The target is a fimbrial protein from Vibrio galatheae, or possibly one domain of it. The binding site spans several strands, the neighbouring loops and a little helix, and the binder is a 119-residue nanobody.

Target sequence: MCLATTNVYASSDGSITFVGALTEPTCNVSINGQGTNATIRLPSVSARSLAAPGETAGATAFSFSLTDCVGSMNTASAFFEAGSAVDLRSGRLINSGTANNVSLQLRDGSALANVIKVGSAEQVEALTYVDVSSGSADLTYVVEYYAEEMTTPGVVSSTVTYSIQYK

Starting nanobody: EVQLVESGGGLVQPGGSLRLSCAASGFTFSDYSMSWVRQAPGKGLEWVSYILSSGDLTNYADSVKGRFTISRDNSKNTLYLQMNSLRAEDTASYYCARGPSPDTRGGVWGQGTLVTVSS

Folding the sequences together gives this model.
């Protein structure tokens, strides 16, 4: 009567369970003290300051404060993501406001000659990585108005999403 | 007409100091970031320093960090470069430029002011 249970699953002395976890390095992020989502306000500038293609004005710094960093990585940078407000040809942010022929341009605040090509994977190699091994760091960037052509007065507004890249 | 006019250059001994000025006219100075660039004899342009339109953020080339200080007075439309602990390798023509970097082609530049550091 008890013969049916031993043929298939017998012959082991016990079992071993392995329990562990994989984790990713991460920091808490706050931008200009506003948490993970921030509004960066540029100064009002005269459209006459943006009268010819390639002119820039109103450059404004903003900072990512990275805190409570955990994991084995030593350096970090922001990565500014592609999206509907990004012109992938130029790497600039598209204006959704009423001003014409103006976009927003980002620069690396640690190396201001370095224009950030938003949405491009080139950022992984081109942006400055800051040491986070002490558990905190600041990443500094600059946003500015950029004249695509002679600009007209109006509202300038745009958005970008970001991630933090660790090395 | 848009103008930038540098002044304050001259001959100075190593370890000395100079203060360069850049007078701006013909545009809204407070709308623009400003930079200093220099060109040593026989060399290309070297970016020296940058200041945001508000003055809140400054940045310096490694070769001058700790010795040079950029500042601006938006009420006087004037950009400054305080140069301390001057060295022979600081000998160059110094230009102020509208914009954050030397790659601002077609931009507004001054005529330059010569700084010679020599014993």
């Amino acid at each position: 009567m008890c013969l049916a249970t031993t043929n298939v699953y017998a012959s082991s002395d016990g079992s071993i369970t392995f329990v562990g976890a994989l984790t990713e390095p991460t920091c808490n992020v706050s931008i200009n003290g506003q948490g993970t989502n921030a509004t960066i306000r540029l100064p009002s500038v005269s459209a006459r300051s943006l009268a010819a293609p390639g002119e820039t004005a109103g450059a404004t710094a903003f900072s990512f404060s990275l805190t409570d960093c955990v994991g084995s990585m030593n350096t970090a940078s922001a990565f500014f993501e592609a999206g509907s407000a990004v012109d992938l040809r130029s790497g600039r942010l598209i204006n959704s406001g009423t001003a014409n022929n103006v976009s927003l341009q980002l620069r690396d605040g640690s190396a201001l000659a370095n224009v950030i090509k938003v949405g491009s994977a080139e950022q992984v190699e081109a942006l400055t990585y800051v040491d986070v091994s002490s558990g905190s760091a600041d990443l500094t960037y600059v946003v500015e108005y950029y004249a695509e052509e002679m600009t007209t007065p109006g509202v300038v507004s745009s958005t970008v999403t970001y991630s933090i890249q660790y090395k | 007409e848009v103008q930038l006019v540098e002044s304050g250059g001259g001959l100075v001994q190593p370890g000395g100091s100079l203060r360069l000025s850049c007078a701006a006219s013909g545009f809204t100075f407070s709308d623009y970031s400003m930079s200093w660039v220099r060109q040593a004899p026989g060399k290309g342009l070297e970016w020296v320093s940058y200041i945001l339109s508000s003055g809140d953020l400054t940045n310096y080339a490694d070769s001058v960090k700790g010795r040079f200080t950029i500042s601006r007075d938006n009420s006087k439309n004037t950009l400054y470069l305080q140069m301390n602990s001057l060295r022979a390798e600081d000998t160059a023509s110094y230009y102020c430029a509208r914009g954050p970097s030397p790659d601002t082609r077609g931009g507004v530049w001054g005529q330059g002011t010569l700084v010679t550091v020599s014993s």

Residues are numbered sequentially along each chain, without an antibody numbering scheme. Every structure and binding effect described here is computed, and none is measured.

At the start, the nanobody's CDR1 lies against target Val45, Ser46, Ser49 and Gly58. CDR2 meets target Ala59 to Ala61, Leu112, Thr140 and Val142, while CDR3 reaches Glu55 and Arg107. Each candidate is made from the best design so far, called the baseline, and compared with it. Mutations are always in the binder.

We begin in CDR3 with Arg105 to Asn. The arginine has no lasting contact with the target. The predicted effect is positive, and this candidate becomes the baseline. Asn105 forms hydrogen bonds with target Thr56, including its backbone. A short amide can both donate and accept hydrogen bonds, which may suit this spot better than a long, flexible, charged side chain.

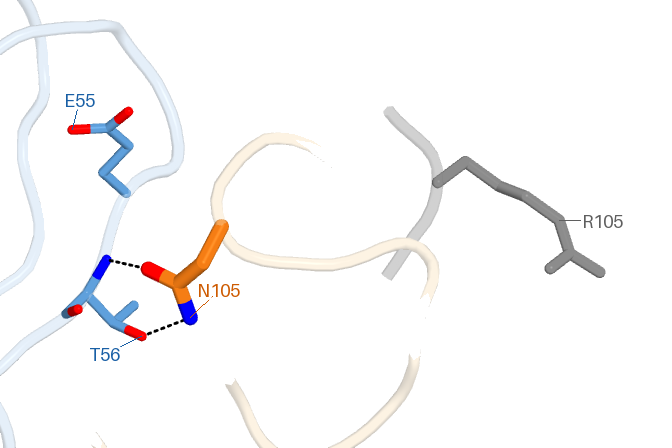
Arg105 to Asn near target Glu55 and Thr56, with the old binder laid onto the new pose, the old side chain in gray, the new one in orange and target residues in blue. Here and below, any dashes link polar atoms that lie close in one sampled model; the text follows the consensus of the predictions, so the two can differ.

The next candidate combines Leu52 to Ile in CDR2 with Pro100 to Phe in CDR3. In the baseline, the leucine rests against target Ala61 and Val142, and the proline only grazes Arg107. Predicted binding is much stronger, so both mutations are carried forward. Ile52 now contacts target Ala59 and Leu112, Phe100 lies against Arg107 and Leu112, and binder Asn59 gains a hydrogen bond to the Leu112 backbone. Enclosing the target's hydrophobic leucine is a plausible source of the gain, though the credit cannot be divided between the mutations.

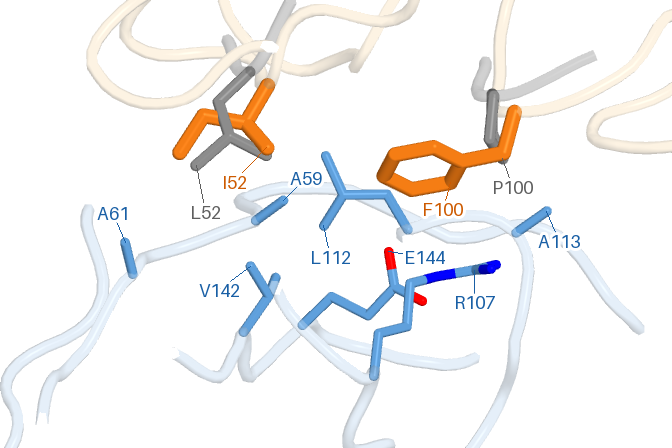
Leu52 to Ile and Pro100 to Phe, with target residues including Ala59, Ala61, Arg107, Leu112 and Val142.

Now take Tyr32 to His in CDR1 together with Thr104 to Ser in CDR3. The tyrosine touches target Ser49 and hydrogen bonds to its backbone, while the threonine has no stable partner on the target. The modelled interaction gets stronger, and the pair joins the baseline. His32 stays against Ser49 and forms a hydrogen bond to the backbone of target Thr56, whereas Ser104 remains out of contact. The smaller, polar ring may fit better here, but neither mutation is tested alone.

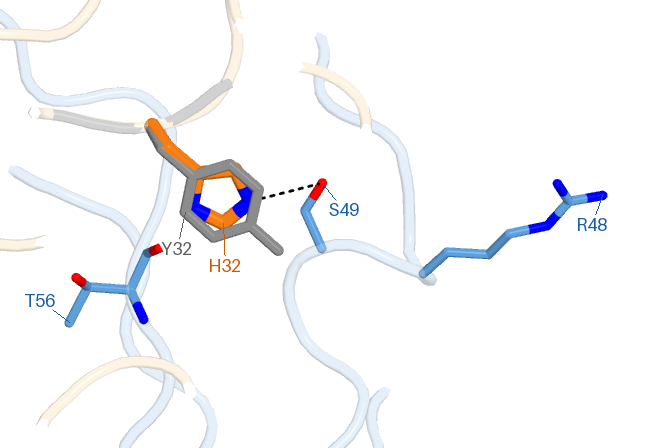
Tyr32 to His beside target Arg48, Ser49 and Thr56.

Ser101 to Ala removes a hydroxyl from a CDR3 residue that makes no consistent target contact. The result is a predicted gain, and the alanine is kept. It does not engage the target either, although binder Asn59 picks up a hydrogen bond to the backbone of target Ala111. The effect may be indirect, perhaps through loop shape, since contacts at position 101 do not explain it.

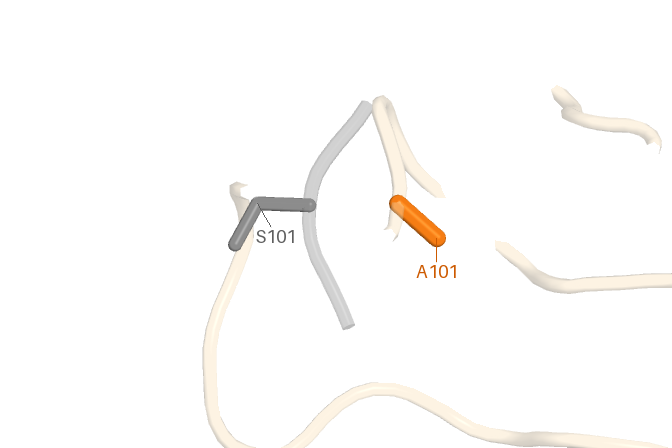
Ser101 to Ala, with no target residue close enough to be drawn.

In CDR1, consider Asp31 to Phe. The aspartate touches target Val45 and Ser49, and hydrogen bonds to Ser49 and the Ser46 backbone. Its own backbone also bonds to that of target Gly58. The mutation is predicted to be neutral, so the baseline stands. Phe31 keeps the Gly58 bond and lies against Val45 and Ser46, but the other hydrogen bonds disappear, as do binder His32's contacts with Ser49. New nonpolar contact may roughly repay the polar losses.

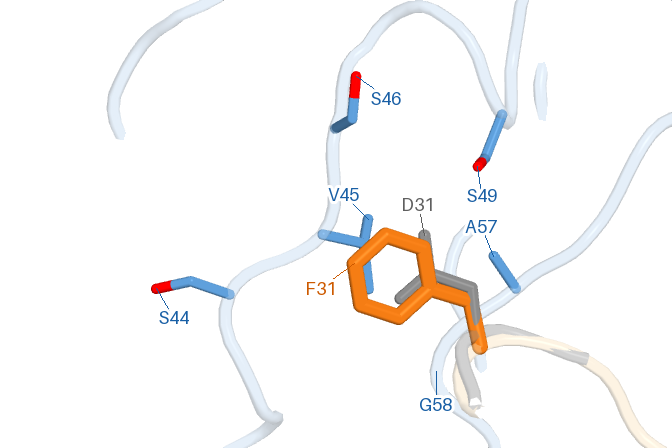
Asp31 to Phe among target Val45, Ser46, Ser49 and Gly58.

Ser33 to Thr adds a methyl group to a CDR1 residue that just brushes target Ala59. Predicted binding is weaker, and the serine stays. Thr33 makes the same marginal contact, but its surroundings shift. Binder His32 loses its close fit against target Ser49 and its bond to Thr56. Binder Tyr50 leaves target Leu112 for Ser110 and Ala111, and binder Trp47 also reaches Ala111. The branched side chain seems to nudge the interface into a less favorable arrangement.

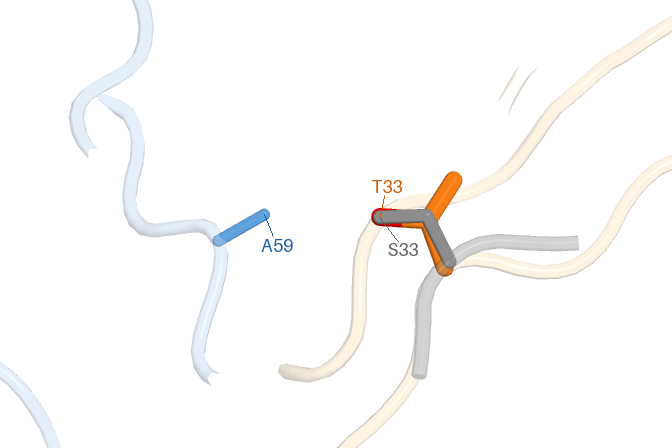
Ser33 to Thr next to target Ala59.

Next comes Asn59 to Trp in CDR2. The asparagine touches target Leu112 and hydrogen bonds to the backbone at Gly109, Ala111 and Leu112. The predicted effect is strongly negative, and the candidate is dropped. Trp59 contacts Leu112 and Val142, but of those hydrogen bonds it retains only the one to Gly109. Binder Ile52 loses Leu112 and Tyr50 loses target Ala113, although Phe100 gains Ala113. A bulky indole probably cannot match the way a small amide pairs with this loop's backbone.

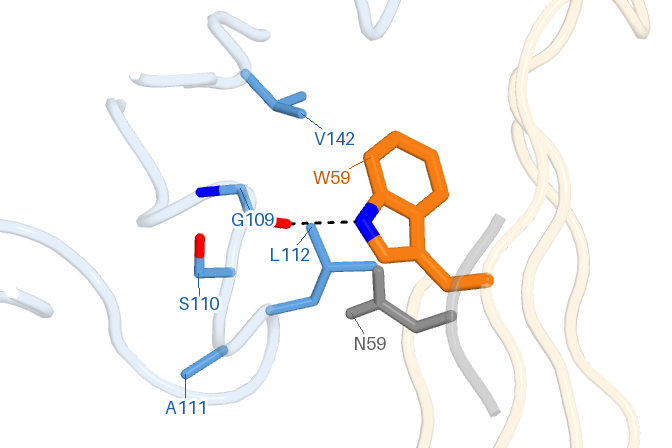
Asn59 to Trp beside target Gly109 to Leu112 and Val142.

Another candidate pairs Leu57 to His with Asn59 to Leu, both in CDR2. Leu57 sits against target Ala61, Gly109, Leu112 and Thr140, and Asn59 holds the loop backbone as just described. The modelled interaction gets much weaker, so neither is kept. His57 still touches Ala61 and Thr140 and bonds to the Gly109 backbone, but loses Leu112. Leu59 contacts Ser110 and Leu112, yet its side chain cannot form hydrogen bonds. A polar group now occupies a largely nonpolar spot and vice versa, and either mismatch could contribute.

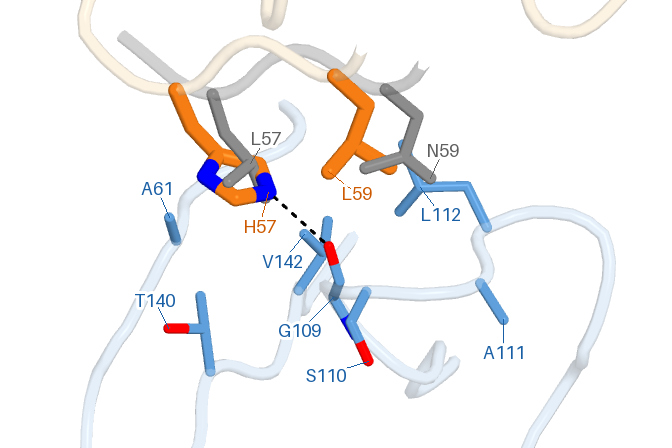
Leu57 to His and Asn59 to Leu, with target Ala61, Gly109 to Leu112, Thr140 and Val142.

Leu57 to Gly removes the side chain that spans target Ala61, Gly109, Leu112 and Thr140. This brings a large predicted loss, and the leucine remains. Gly57 makes no lasting contact. Binder Ile52 also loses target Leu112, Tyr50 loses Ala113, and Asn59 loses its bond to Ala111. Because the mutation comes alone, it suggests that Leu57 both fills space and supports its neighbours, though glycine's flexibility may matter too.

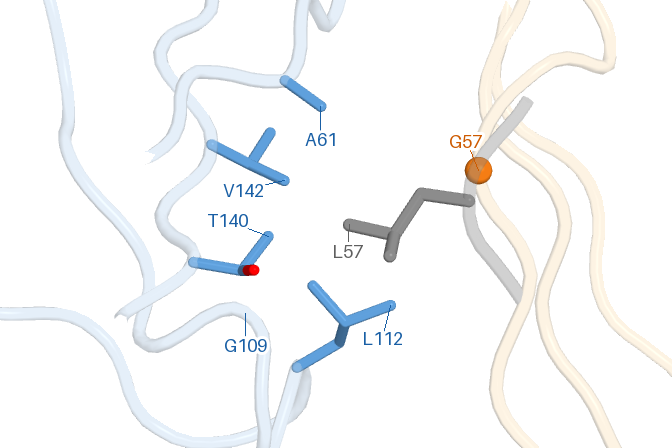
Leu57 to Gly, with target Ala61, Gly109, Leu112, Thr140 and Val142.

Back in CDR1, Thr28 to Tyr replaces a residue that only skims target Ser46 and Ser49. Predicted binding is essentially unchanged, and the baseline is retained. Tyr28 does settle against target Ser46 and Arg48. Added contact is not always a benefit, and at this edge it may only offset the cost of immobilizing a larger side chain.

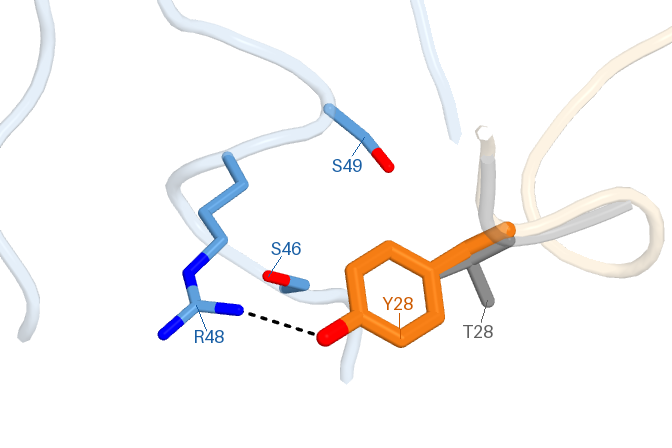
Thr28 to Tyr near target Ser46, Arg48 and Ser49.

Leu57 to Pro and Asn59 to Phe together alter the leucine that bridges target Ala61, Gly109, Leu112 and Thr140 and the asparagine that bonds to the adjacent loop. The combination is predicted to be highly deleterious and is set aside. Pro57 reaches only Ala61. Phe59 touches Gly109, Leu112 and Thr140 without hydrogen bonding, and binder Ser53 loses its bond to the backbone of target Ala59. The ring covers much of the leucine's former ground, but apparently cannot make up for the losses, and proline may also strain CDR2.

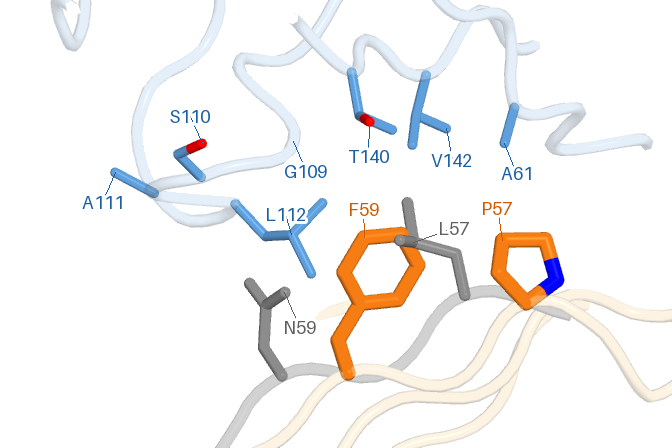
Leu57 to Pro and Asn59 to Phe, with target Ala61, Gly109 to Leu112, Thr140 and Val142.

We turn to Asp31 to Glu combined with Ile52 to Met. The aspartate engages target Val45, Ser46, Ser49 and Gly58, and the isoleucine contacts Ala59 and Leu112. Predicted binding is far weaker, leaving the baseline in place. Glu31 preserves the hydrogen bonds, although binder His32 loses target Ser49. Met52 lies along target Ala59, Thr60, Ala61 and Val142, away from Leu112, and binder Leu57 loses Ala61. The flexible methionine may intrude on its neighbour, but this candidate alone cannot separate the mutations.

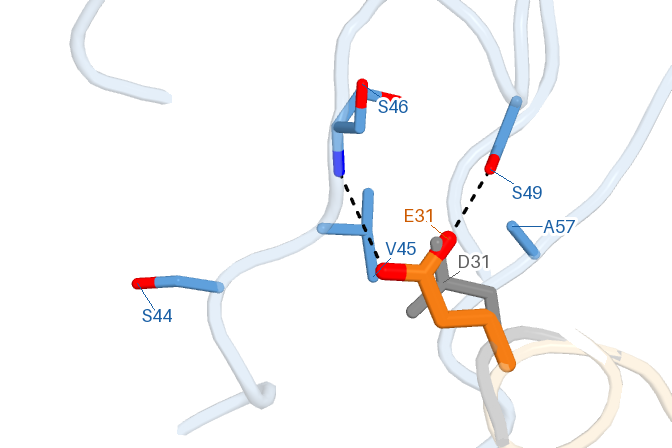
Asp31 to Glu near target Val45, Ser46 and Ser49.

His32 to Tyr and Phe100 to Pro restore two starting residues. The histidine hydrogen bonds to target Ser49 and Thr56, while the phenylalanine lies against Arg107 and Leu112. The predicted effect is sharply negative, so both reversions are discarded. Tyr32 engages Ser49 but not Thr56, and Pro100 touches only Arg107. Binder Ile52 loses Leu112 as well, even though it is not mutated. This suggests that the cluster around target Leu112 works as a unit, although the change at position 32 may share the blame.

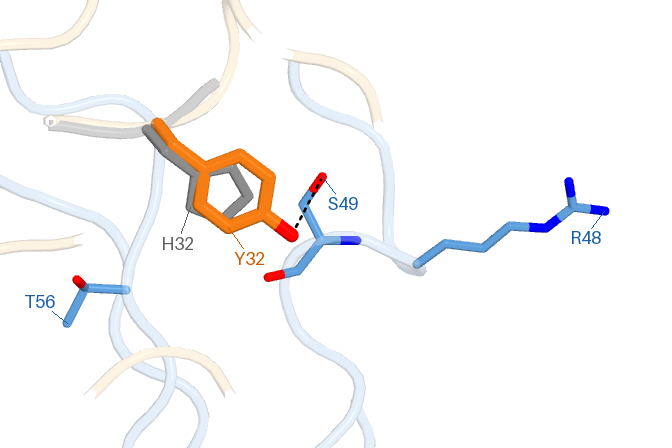
His32 to Tyr beside target Arg48, Ser49 and Thr56.

In CDR3, Phe100 to Glu comes with Asp103 to Lys. The phenylalanine covers target Arg107 and Leu112, and the aspartate touches Ala113. A large predicted loss follows, and neither mutation is adopted. Glu100 forms a salt bridge with Arg107 but gives up Leu112, Lys103 has no stable contact, and binder Tyr50 loses Ala113. Charges are costly to strip of water, so the salt bridge may be a poor exchange for aromatic packing. The lysine could also contribute.

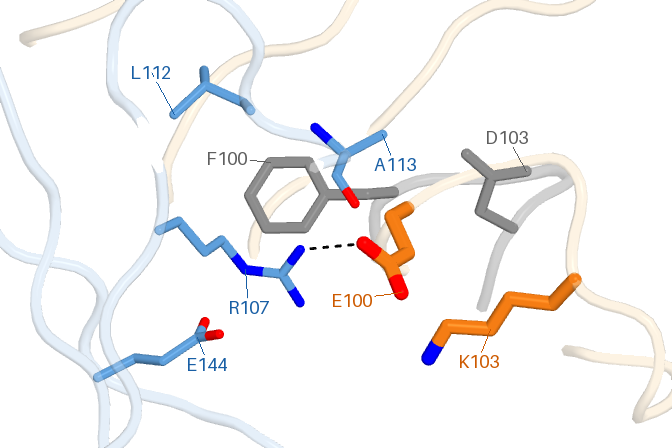
Phe100 to Glu and Asp103 to Lys, with target Arg107, Leu112, Ala113 and Glu144.

Asp31 to Glu, on its own, lengthens the acidic side chain that touches target Val45 and Ser49 and bonds to Ser46 and Ser49. The modelled interaction stays about the same, and the aspartate is retained. Glu31 keeps the hydrogen bonds and the Val45 contact, while binder His32 loses its bond to Ser49. Since glutamate is tolerated here, the earlier loss with the pair probably arises from Ile52 to Met, alone or in combination.

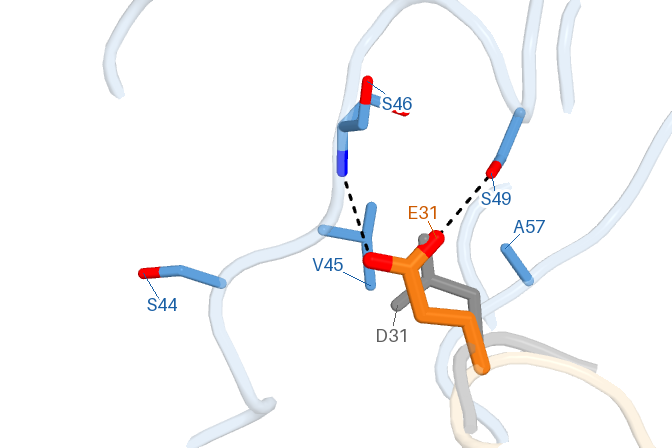
Asp31 to Glu alone, near target Val45, Ser46 and Ser49.

The best design overall is therefore the baseline reached with Ser101 to Ala. It also carries Tyr32 to His, Leu52 to Ile, Pro100 to Phe, Thr104 to Ser and Arg105 to Asn. Its predicted binding is much stronger than that of the starting nanobody, and its interface is modelled with confidence.

Final nanobody: EVQLVESGGGLVQPGGSLRLSCAASGFTFSDHSMSWVRQAPGKGLEWVSYIISSGDLTNYADSVKGRFTISRDNSKNTLYLQMNSLRAEDTASYYCARGFAPDSNGGVWGQGTLVTVSS

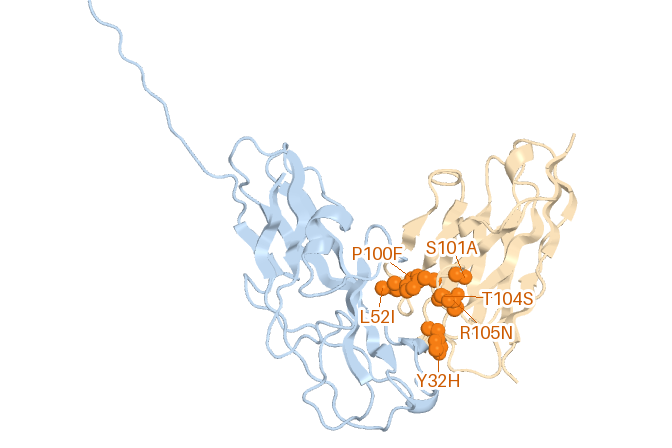
The whole final complex, with the target in pale blue, the binder in pale orange and the side chains that differ from the start as orange spheres.

The predictions favor a binder that surrounds target Leu112 with nonpolar side chains and hydrogen bonds to the backbone of its loop. Binder Tyr50, Ile52, Leu57 and Phe100 provide the enclosure. Position 52 appears to suit a compact branched residue, position 57 an aliphatic one long enough to reach target Ala61 and Thr140, and position 100 an aromatic ring that also meets target Arg107. At position 59, the preference is for the small amide of asparagine, as every candidate that replaces it is predicted to bind far more weakly.

In CDR1, the favored designs have histidine at 32, facing target Ser49 and Thr56, and a small serine at 33, while positions 28 and 31 tolerate the changes tried. Ala101 and Asn105 are favored too, but neither holds a steady target contact in the final model, so their roles remain uncertain. The predictions argue against added bulk at 33 or 59, a shortened side chain at 57, methionine at 52, and trading the packing around target Leu112 for a salt bridge.